# Reading a nanobody interface on a Dialister glutamate ligase domain

A tryptophan, its broad ring carried on a helix near the end of the chain, is the landmark of this site. The target is a glutamate ligase domain-containing protein from Dialister, possibly just one domain of it, and the binder is a nanobody (VHH). None of these binders was made or tested, and both structures and outcomes are computed.

Target sequence: MIDDSYNANPLSMEMAFHAMRQVNGKHYFLVLGDMGELGEKEEQFHYELGKIAANIGFDGMITVGKLSRHTAMGARDAGKTNIMECTTCEDAWQRLQKMIQSGDVVLVKGSRYMHMETILELWRKSLN

Starting binder: QVQLVESGGGLVQAGGSLRLSCAASGYTSSIRIMGWFRQAPGKEREGVAAMLTGDGKTLYADSVKGRFTISRDKGKNTVYLQMDSLKPEDTATYYCAAEVGLGGFLGFTQWGQGTQVTVSS

The two are predicted to dock like this:
């Protein structure tokens, strides 16, 4: 039985990368969690996603989760740098806030199981 | 907040057509992508079609290319999924989704409640 929750998938991720690049900003950062619920090729899908992200372009990447380490690998293999791997959203937020400045654009995306909204909640609290 | 309301689902014979609609309301200026997902019983929810709100760039799953078309109205707050040459394997709950951005952060997904499409053989 397929989980009822939202799942990030390659199509939705690629579209999000394009949408990010259409936002006018100084620097572009990706915080990517695992694309869950999946099949035998999940590691390959994450790896190819990293190469897609590199081709579209970013200034920094933070991955969250075990499968997303393959996304980081794909981006590195495509020549990108400034890539950090994290295991929790809280750690990812700590690193992200040291990297971003006013005018930057941050894409936060992963399957619902990864609870990537935690990063957005922490960001919102930091504005007070 | 963005709210999404789907309509247009139903029962149709194989080879037939349906048009789904998704009306967005609320803080719609924050929407960067609108799209459609579907989930059949026992299967993973999969992306079907998506459109960037900026320039209208579209992307389709391979399984629906040439048969399904995503479009939007003049006001750009309603997207449609025209489904032609329907097959029994297209039977699923179809969900509208919007990806939104707030304060330089992107990736928030808002979901509609879903609309059932059933294609009989």
């Amino acid at each position: 039985m397929i989980d009822d929750s939202y799942n990030a998938n390659p199509l939705s991720m690629e579209m999000a990368f394009h949408a990010m690049r259409q936002v006018n900003g100084k620097h572009y950062f990706l915080v990517l969690g695992d694309m869950g619920e999946l099949g035998e090729k999940e590691e390959q899908f994450h790896y190819e996603l990293g190469k897609i992200a590199a081709n579209i372009g970013f200034d920094g990447m933070i991955t969250v989760g075990k499968l997303s380490r393959h996304t980081a690998m794909g981006a590195r293999d495509a020549g990108k740098t400034n890539i950090m791997e994290c295991t929790t959203c809280e750690d990812a937020w700590q690193r992200l806030q040291k990297m971003i400045q006013s005018g930057d654009v941050v894409l936060v995306k992963g399957s619902r199981y990864m609870h990537m909204e935690t990063i957005l909640e922490l960001w919102r609290k930091s504005l007070n | 907040q963005v709210q999404l309301v789907e309509s247009g689902g139903g029962l149709v014979q194989a080879g037939g057509s349906l048009r789904l609609s998704c009306a967005a309301s609320g803080y719609t200026s924050s929407i960067r992508i609108m799209g459609w997902f579907r989930q059949a019983p026992g299967k993973e929810r999969e992306g079907v079609a998506a459109m960037l709100t900026g320039d209208g760039k579209t992307l389709y799953a391979d399984s629906v290319k040439g048969r399904f078309t995503i479009s939007r109205d003049k006001g750009k707050n309603t997207v449609y999924l025209q489904m032609d040459s329907l097959k029994p394997e297209d039977t699923a709950t179809y969900y509208c989704a919007a990806e939104v951005g707030l304060g330089g952060f992107l990736g928030f997904t808002q979901w509609g409640q879903g609309t059932q499409v059933t294609v009989s053989s």

Numbering runs sequentially along each chain, without an antibody scheme. At the start, the binder's CDR3 loop lies along the target strand V105 to K109 and reaches that tryptophan, W123. CDR1 and CDR2 meet the target helix bearing M15, H18 and A19. Every substitution is in the binder, and each trial is compared with the baseline, the best design up to that point.

## The CDR3 loop and the CDR2 face

Trial 1. Binder G104, in CDR3, hydrogen-bonds backbone to backbone with target V106. Is G104K expected to enhance or reduce affinity?

Prediction: neither, so the baseline stays. The lysine keeps the backbone pairing and adds a hydrogen bond to the backbone of target Q101. Such a bond may gain little when it replaces bonds to water and restrains a flexible side chain.

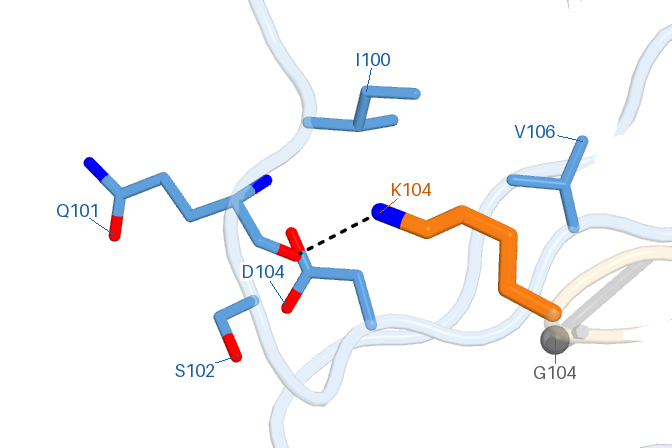
G104K beside target Q101 and V106, with the old side chain in gray, the new one in orange and target residues in blue. The close-ups each come from a single predicted structure, whose polar contacts are dashed; the description keeps to bonds found in a majority of the models.

Trial 2. Binder L59, in CDR2, rests against target L11 and M15, while binder L102, in CDR3, only grazes target W123. True or false: L59F/L102V weakens predicted binding.

Prediction: false, binding strengthens, and both substitutions enter the baseline. F59 lies on target M15 but leaves L11, and V102 settles against target L120 and W123. Binder L52 trades target M15 and A19 for Q22, and binder I33 loses target A16. Aromatic rings often pair well with methionine, and valine may fit the other helix more snugly, but neither can be credited separately.

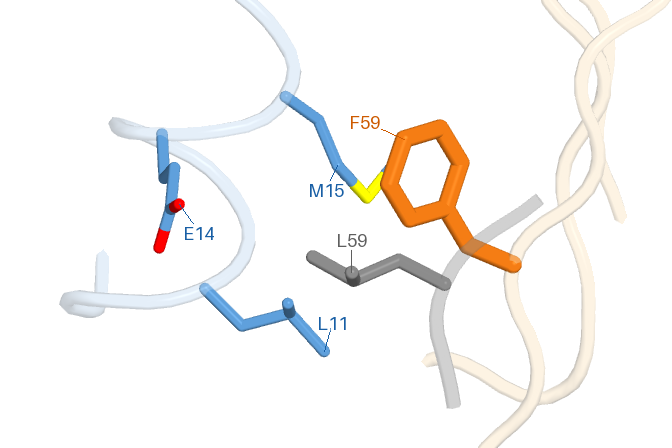
L59F with target L11, E14 and M15.

Trial 3. Binder F108, in CDR3, contacts target I2, V108, E117 and L120. Could F108I give a tighter modelled hold?

Prediction: no, the hold stays similar, and the baseline is unchanged. Isoleucine retains target I2 and L120 but loses V108 and E117, and binder V102 slips off target L120. A smaller hydrophobic group seems sufficient here.

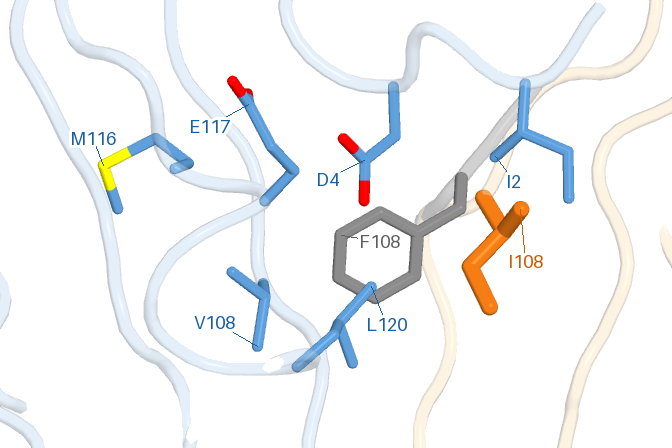
F108I among target I2, V108, E117 and L120.

Trial 4. Binder A50, in CDR2, sits against target M15. Is A50G favourable or unfavourable for computed binding?

Prediction: favourable, and G50 joins the baseline. Glycine hardly reaches the methionine, but binder L52 regains target A19, and binder framework residue E44 meets target E37. Removing the methyl group may let the surrounding surfaces settle together.

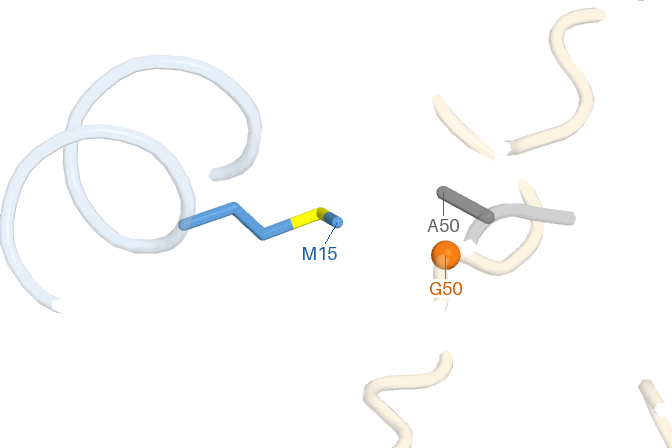
A50G next to target M15.

Trial 5. Binder F59 now leans on target M15 and H18. True or false: with F59Y, predicted binding falls below the baseline's.

Prediction: false, it binds about as well, and F59 stays. Tyrosine touches the same residues, suggesting that the ring does the work and the hydroxyl is merely accommodated.

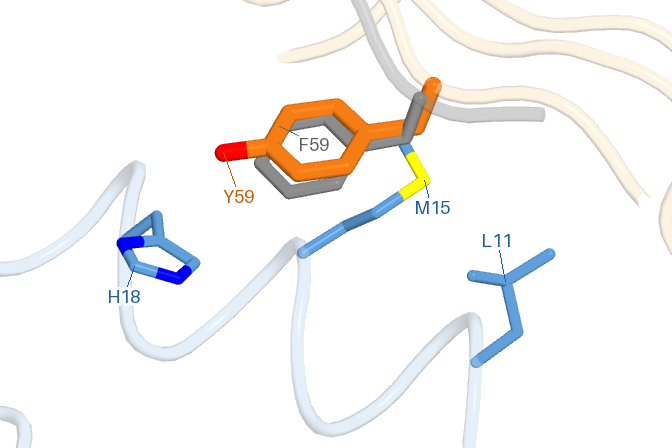
F59Y with target L11, M15 and H18.

## The target strand and its flanking helices

Trial 6. Binder R32, in CDR1, touches target V23. Binder L106, in CDR3, nestles among target M20, V23, V105 and L107, and its backbone hydrogen-bonds with target V106 and V108. Is R32F/L106G expected to enhance or reduce affinity?

Prediction: a large reduction, so the pair is dropped. The binder shifts position. F32 meets target A19, and G106 abandons the strand for a backbone bond with target M1. Binder K57 gains target H18, while binder F108 loses target L120. Emptying the leucine's hydrophobic pocket is a plausible cause, though R32F may contribute.

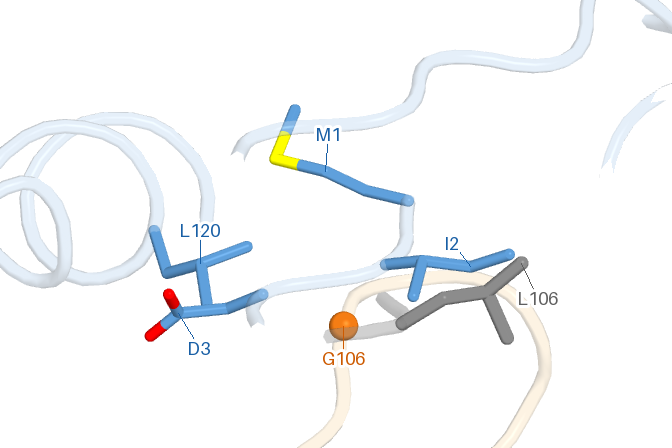
L106G near target M1, I2, D3 and L120, with the old binder superimposed on the new pose.

Trial 7. Binder G107, in CDR3, skims target L107, V108 and K109. True or false: G107S weakens predicted binding.

Prediction: true, and by a large margin, so glycine stays. Serine presses against target V108, and binder F108 picks up target R124. These added contacts do not explain the loss. The loop may need a backbone shape, or a close approach to the strand, that glycine best allows.

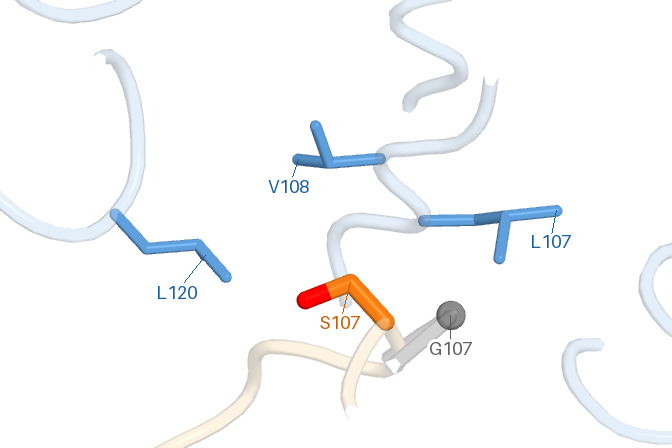
G107S beside target L107, V108 and L120.

Trial 8. Binder G103, in CDR3, brushes target W123, and binder F108 lies against target V108, E117 and L120. Could G103R/F108Y tighten the modelled hold?

Prediction: no, the hold loosens, and neither is kept. R103 still only brushes the tryptophan, and Y108 has no persistent target contact. The pair may disturb how the loop sits, but this trial cannot apportion the effect.

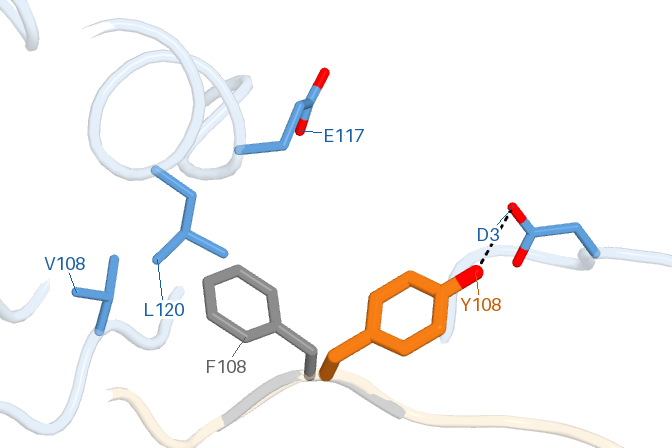
F108Y with target D3, V108, E117 and L120.

Trial 9. Binder F108 again starts against target V108, E117 and L120. Is F108Y alone favourable or unfavourable for computed binding?

Prediction: it looks neutral, and the baseline stands. Tyrosine keeps only target L120, which isoleucine also retained. The loss in trial 8 therefore probably comes from G103R, alone or in combination with the tyrosine.

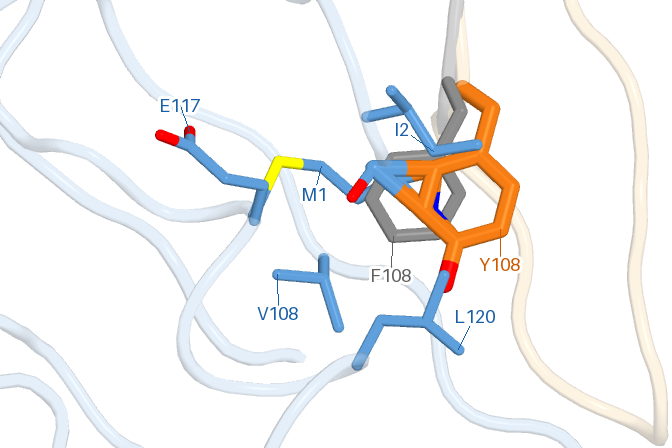
F108Y with target I2, V108, E117 and L120.

Trial 10. Binder L52, in CDR2, covers target H18, A19 and Q22, while binder G103 lightly meets target W123. True or false: with L52I/G103N, predicted binding falls below the baseline's.

Prediction: true, it binds less well, and the pair is set aside. I52 keeps target H18 and A19 but loses Q22. N103 makes fuller contact with target W123, yet binder F105 loses target L96. A side chain at 103 may unsettle the loop, consistent with trial 8, although isoleucine's different branching could also matter.

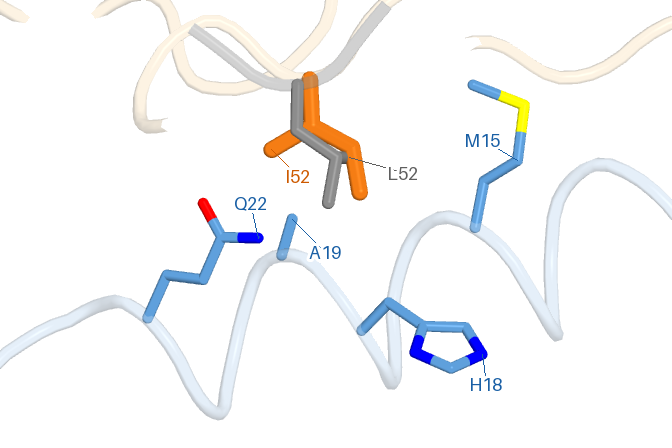
L52I along target M15, H18, A19 and Q22.

## Around the CDR3 pockets

Trial 11. Binder F105, in CDR3, is enclosed by target L96, V106, V108, L120 and W123. Is F105Y expected to enhance or reduce affinity?

Prediction: a large reduction, so F105 remains. The binder moves, leaving Y105 against target V108, K109 and L120. Binder L106 loses target M20, V23 and V105. Its new backbone bond to target K109 does not compensate, nor do new contacts of binder K57 and F59 with target H18 and E14. The nonpolar pocket probably offers neither room nor a partner for a hydroxyl.

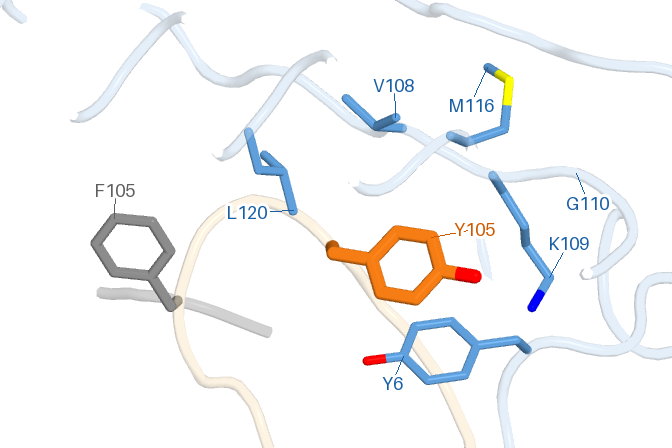
F105Y near target V108, K109 and L120, with the old binder superimposed on the new pose.

Trial 12. Binder V102 only grazes target W123 and R124 in this baseline. Binder L106 occupies the pocket of target M20, V23, V105 and L107. True or false: V102F/L106W weakens predicted binding.

Prediction: true, it weakens, and the baseline holds. F102 reaches target L120. W106 preserves the backbone bonds to target V106 and V108, but of the pocket residues it touches only V23. Tryptophan may be too bulky to enter, though the effect of V102F is not separated.

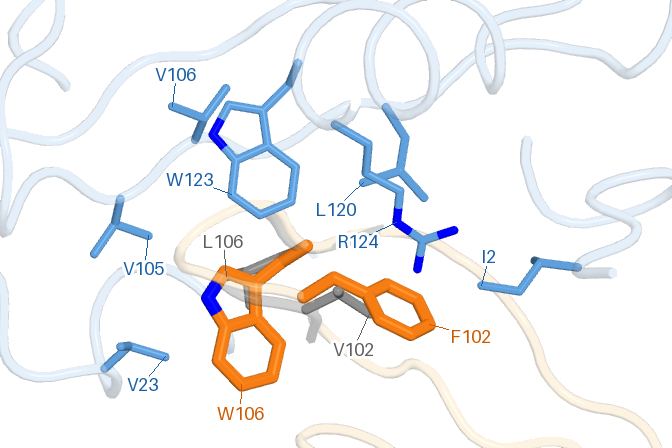
V102F/L106W with target V23, V105, V106, L120 and W123.

Trial 13. Binder G104 still pairs with the backbone of target V106, in a baseline now carrying G50, F59 and V102. Could G104K tighten the modelled hold here?

Prediction: yes, the hold tightens, and K104 is carried forward. As in trial 1, lysine keeps the pairing and bonds to the backbone of target Q101. This time it also lies against target V106. The intervening substitutions may position its hydrocarbon stem better, although variation between predictions could contribute.

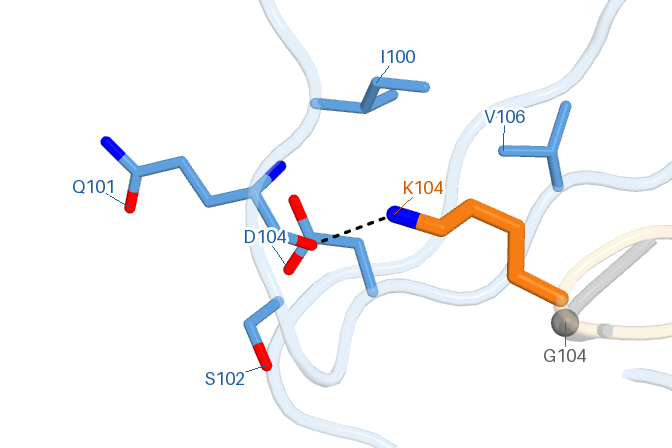
G104K with target I100, Q101, D104 and V106.

Trial 14. Binder F105 contacts target L96, V106, V108, I119, L120 and W123. Binder L106 contacts target M20, V23, V105 and L107 while pairing with the strand. Is F105H/L106I favourable or unfavourable for computed binding?

Prediction: strongly unfavourable, and neither is adopted. No reliable bound arrangement emerges, so there are no new contacts to read. Histidine is polar for this pocket, and isoleucine branches closer to the backbone than leucine. Either or both could spoil the fit.

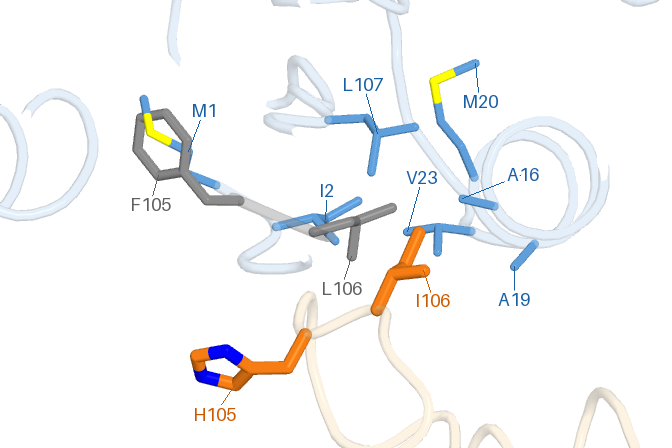
F105H/L106I with target A19, M20, V23 and L107.

Trial 15. Binder G50 just brushes target M15, and binder L106 has the same pocket and strand contacts as before. True or false: with G50D/L106F, predicted binding falls below the baseline's.

Prediction: true, it falls far below, and the baseline stays. The model cannot place this binder with confidence. Aspartate may force a charge against the methionine, and phenylalanine may crowd the leucine's pocket, but their effects cannot be disentangled.

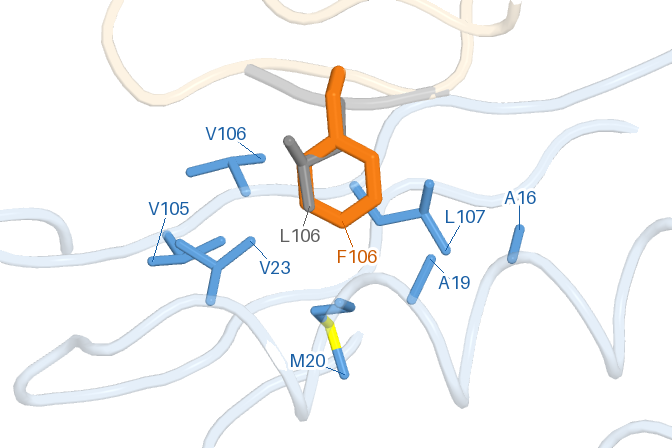
L106F with target M20, V23, V105 and L107.

## The assembled interface

The best design overall comes from trial 13 and carries A50G/L59F/L102V/G104K. Its predicted binding is far better than the starting binder's, and its interface is modelled with confidence.

Final binder: QVQLVESGGGLVQAGGSLRLSCAASGYTSSIRIMGWFRQAPGKEREGVAGMLTGDGKTFYADSVKGRFTISRDKGKNTVYLQMDSLKPEDTATYYCAAEVGVGKFLGFTQWGQGTQVTVSS

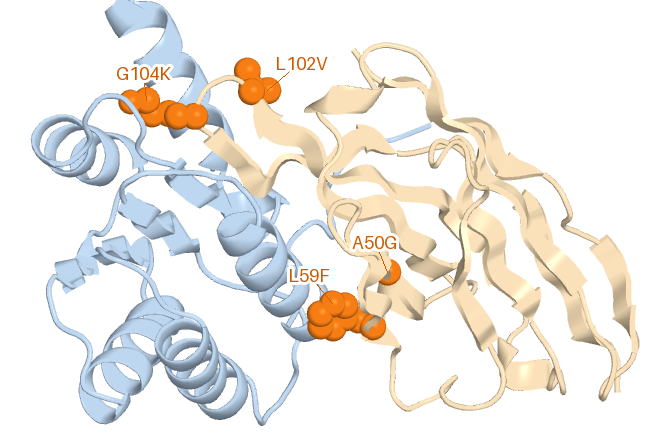
The whole final complex, with the target in pale blue, the binder in pale orange and the side chains that differ from the start as orange spheres.

## What this target asks of a binder

The predictions favour a CDR3 that pairs its backbone with the target strand and fills the hydrophobic pockets on either side. Binder 105 suits phenylalanine, facing target L96, L120 and W123, where even an added hydroxyl is costly. Binder 106 suits leucine, facing target M20, V23 and L107. Every replacement there fares worse, though always alongside another substitution.

The predictions also favour glycine at binder 107 and, less certainly, at 103. Lysine at binder 104 helps in the later background, where it both bonds to target Q101 and rests on target V106. Binder 108 is more forgiving, accepting phenylalanine, isoleucine or tyrosine against target L120.

Against the M15 helix, the predictions favour glycine at binder 50 and accept either phenylalanine or tyrosine at 59. The gain from F59 is shared with V102, across the interface. Binder L52 is worth keeping, while the E99 salt bridge to target K109 and the D55 hydrogen bond to target Q22 appear in both the starting and final designs but are never varied.

The changes these predictions argue against are polar groups at binder 105, a resized or reshaped side chain at 106, added bulk at 107 and, tentatively, side chains at 103 or a charge at 50.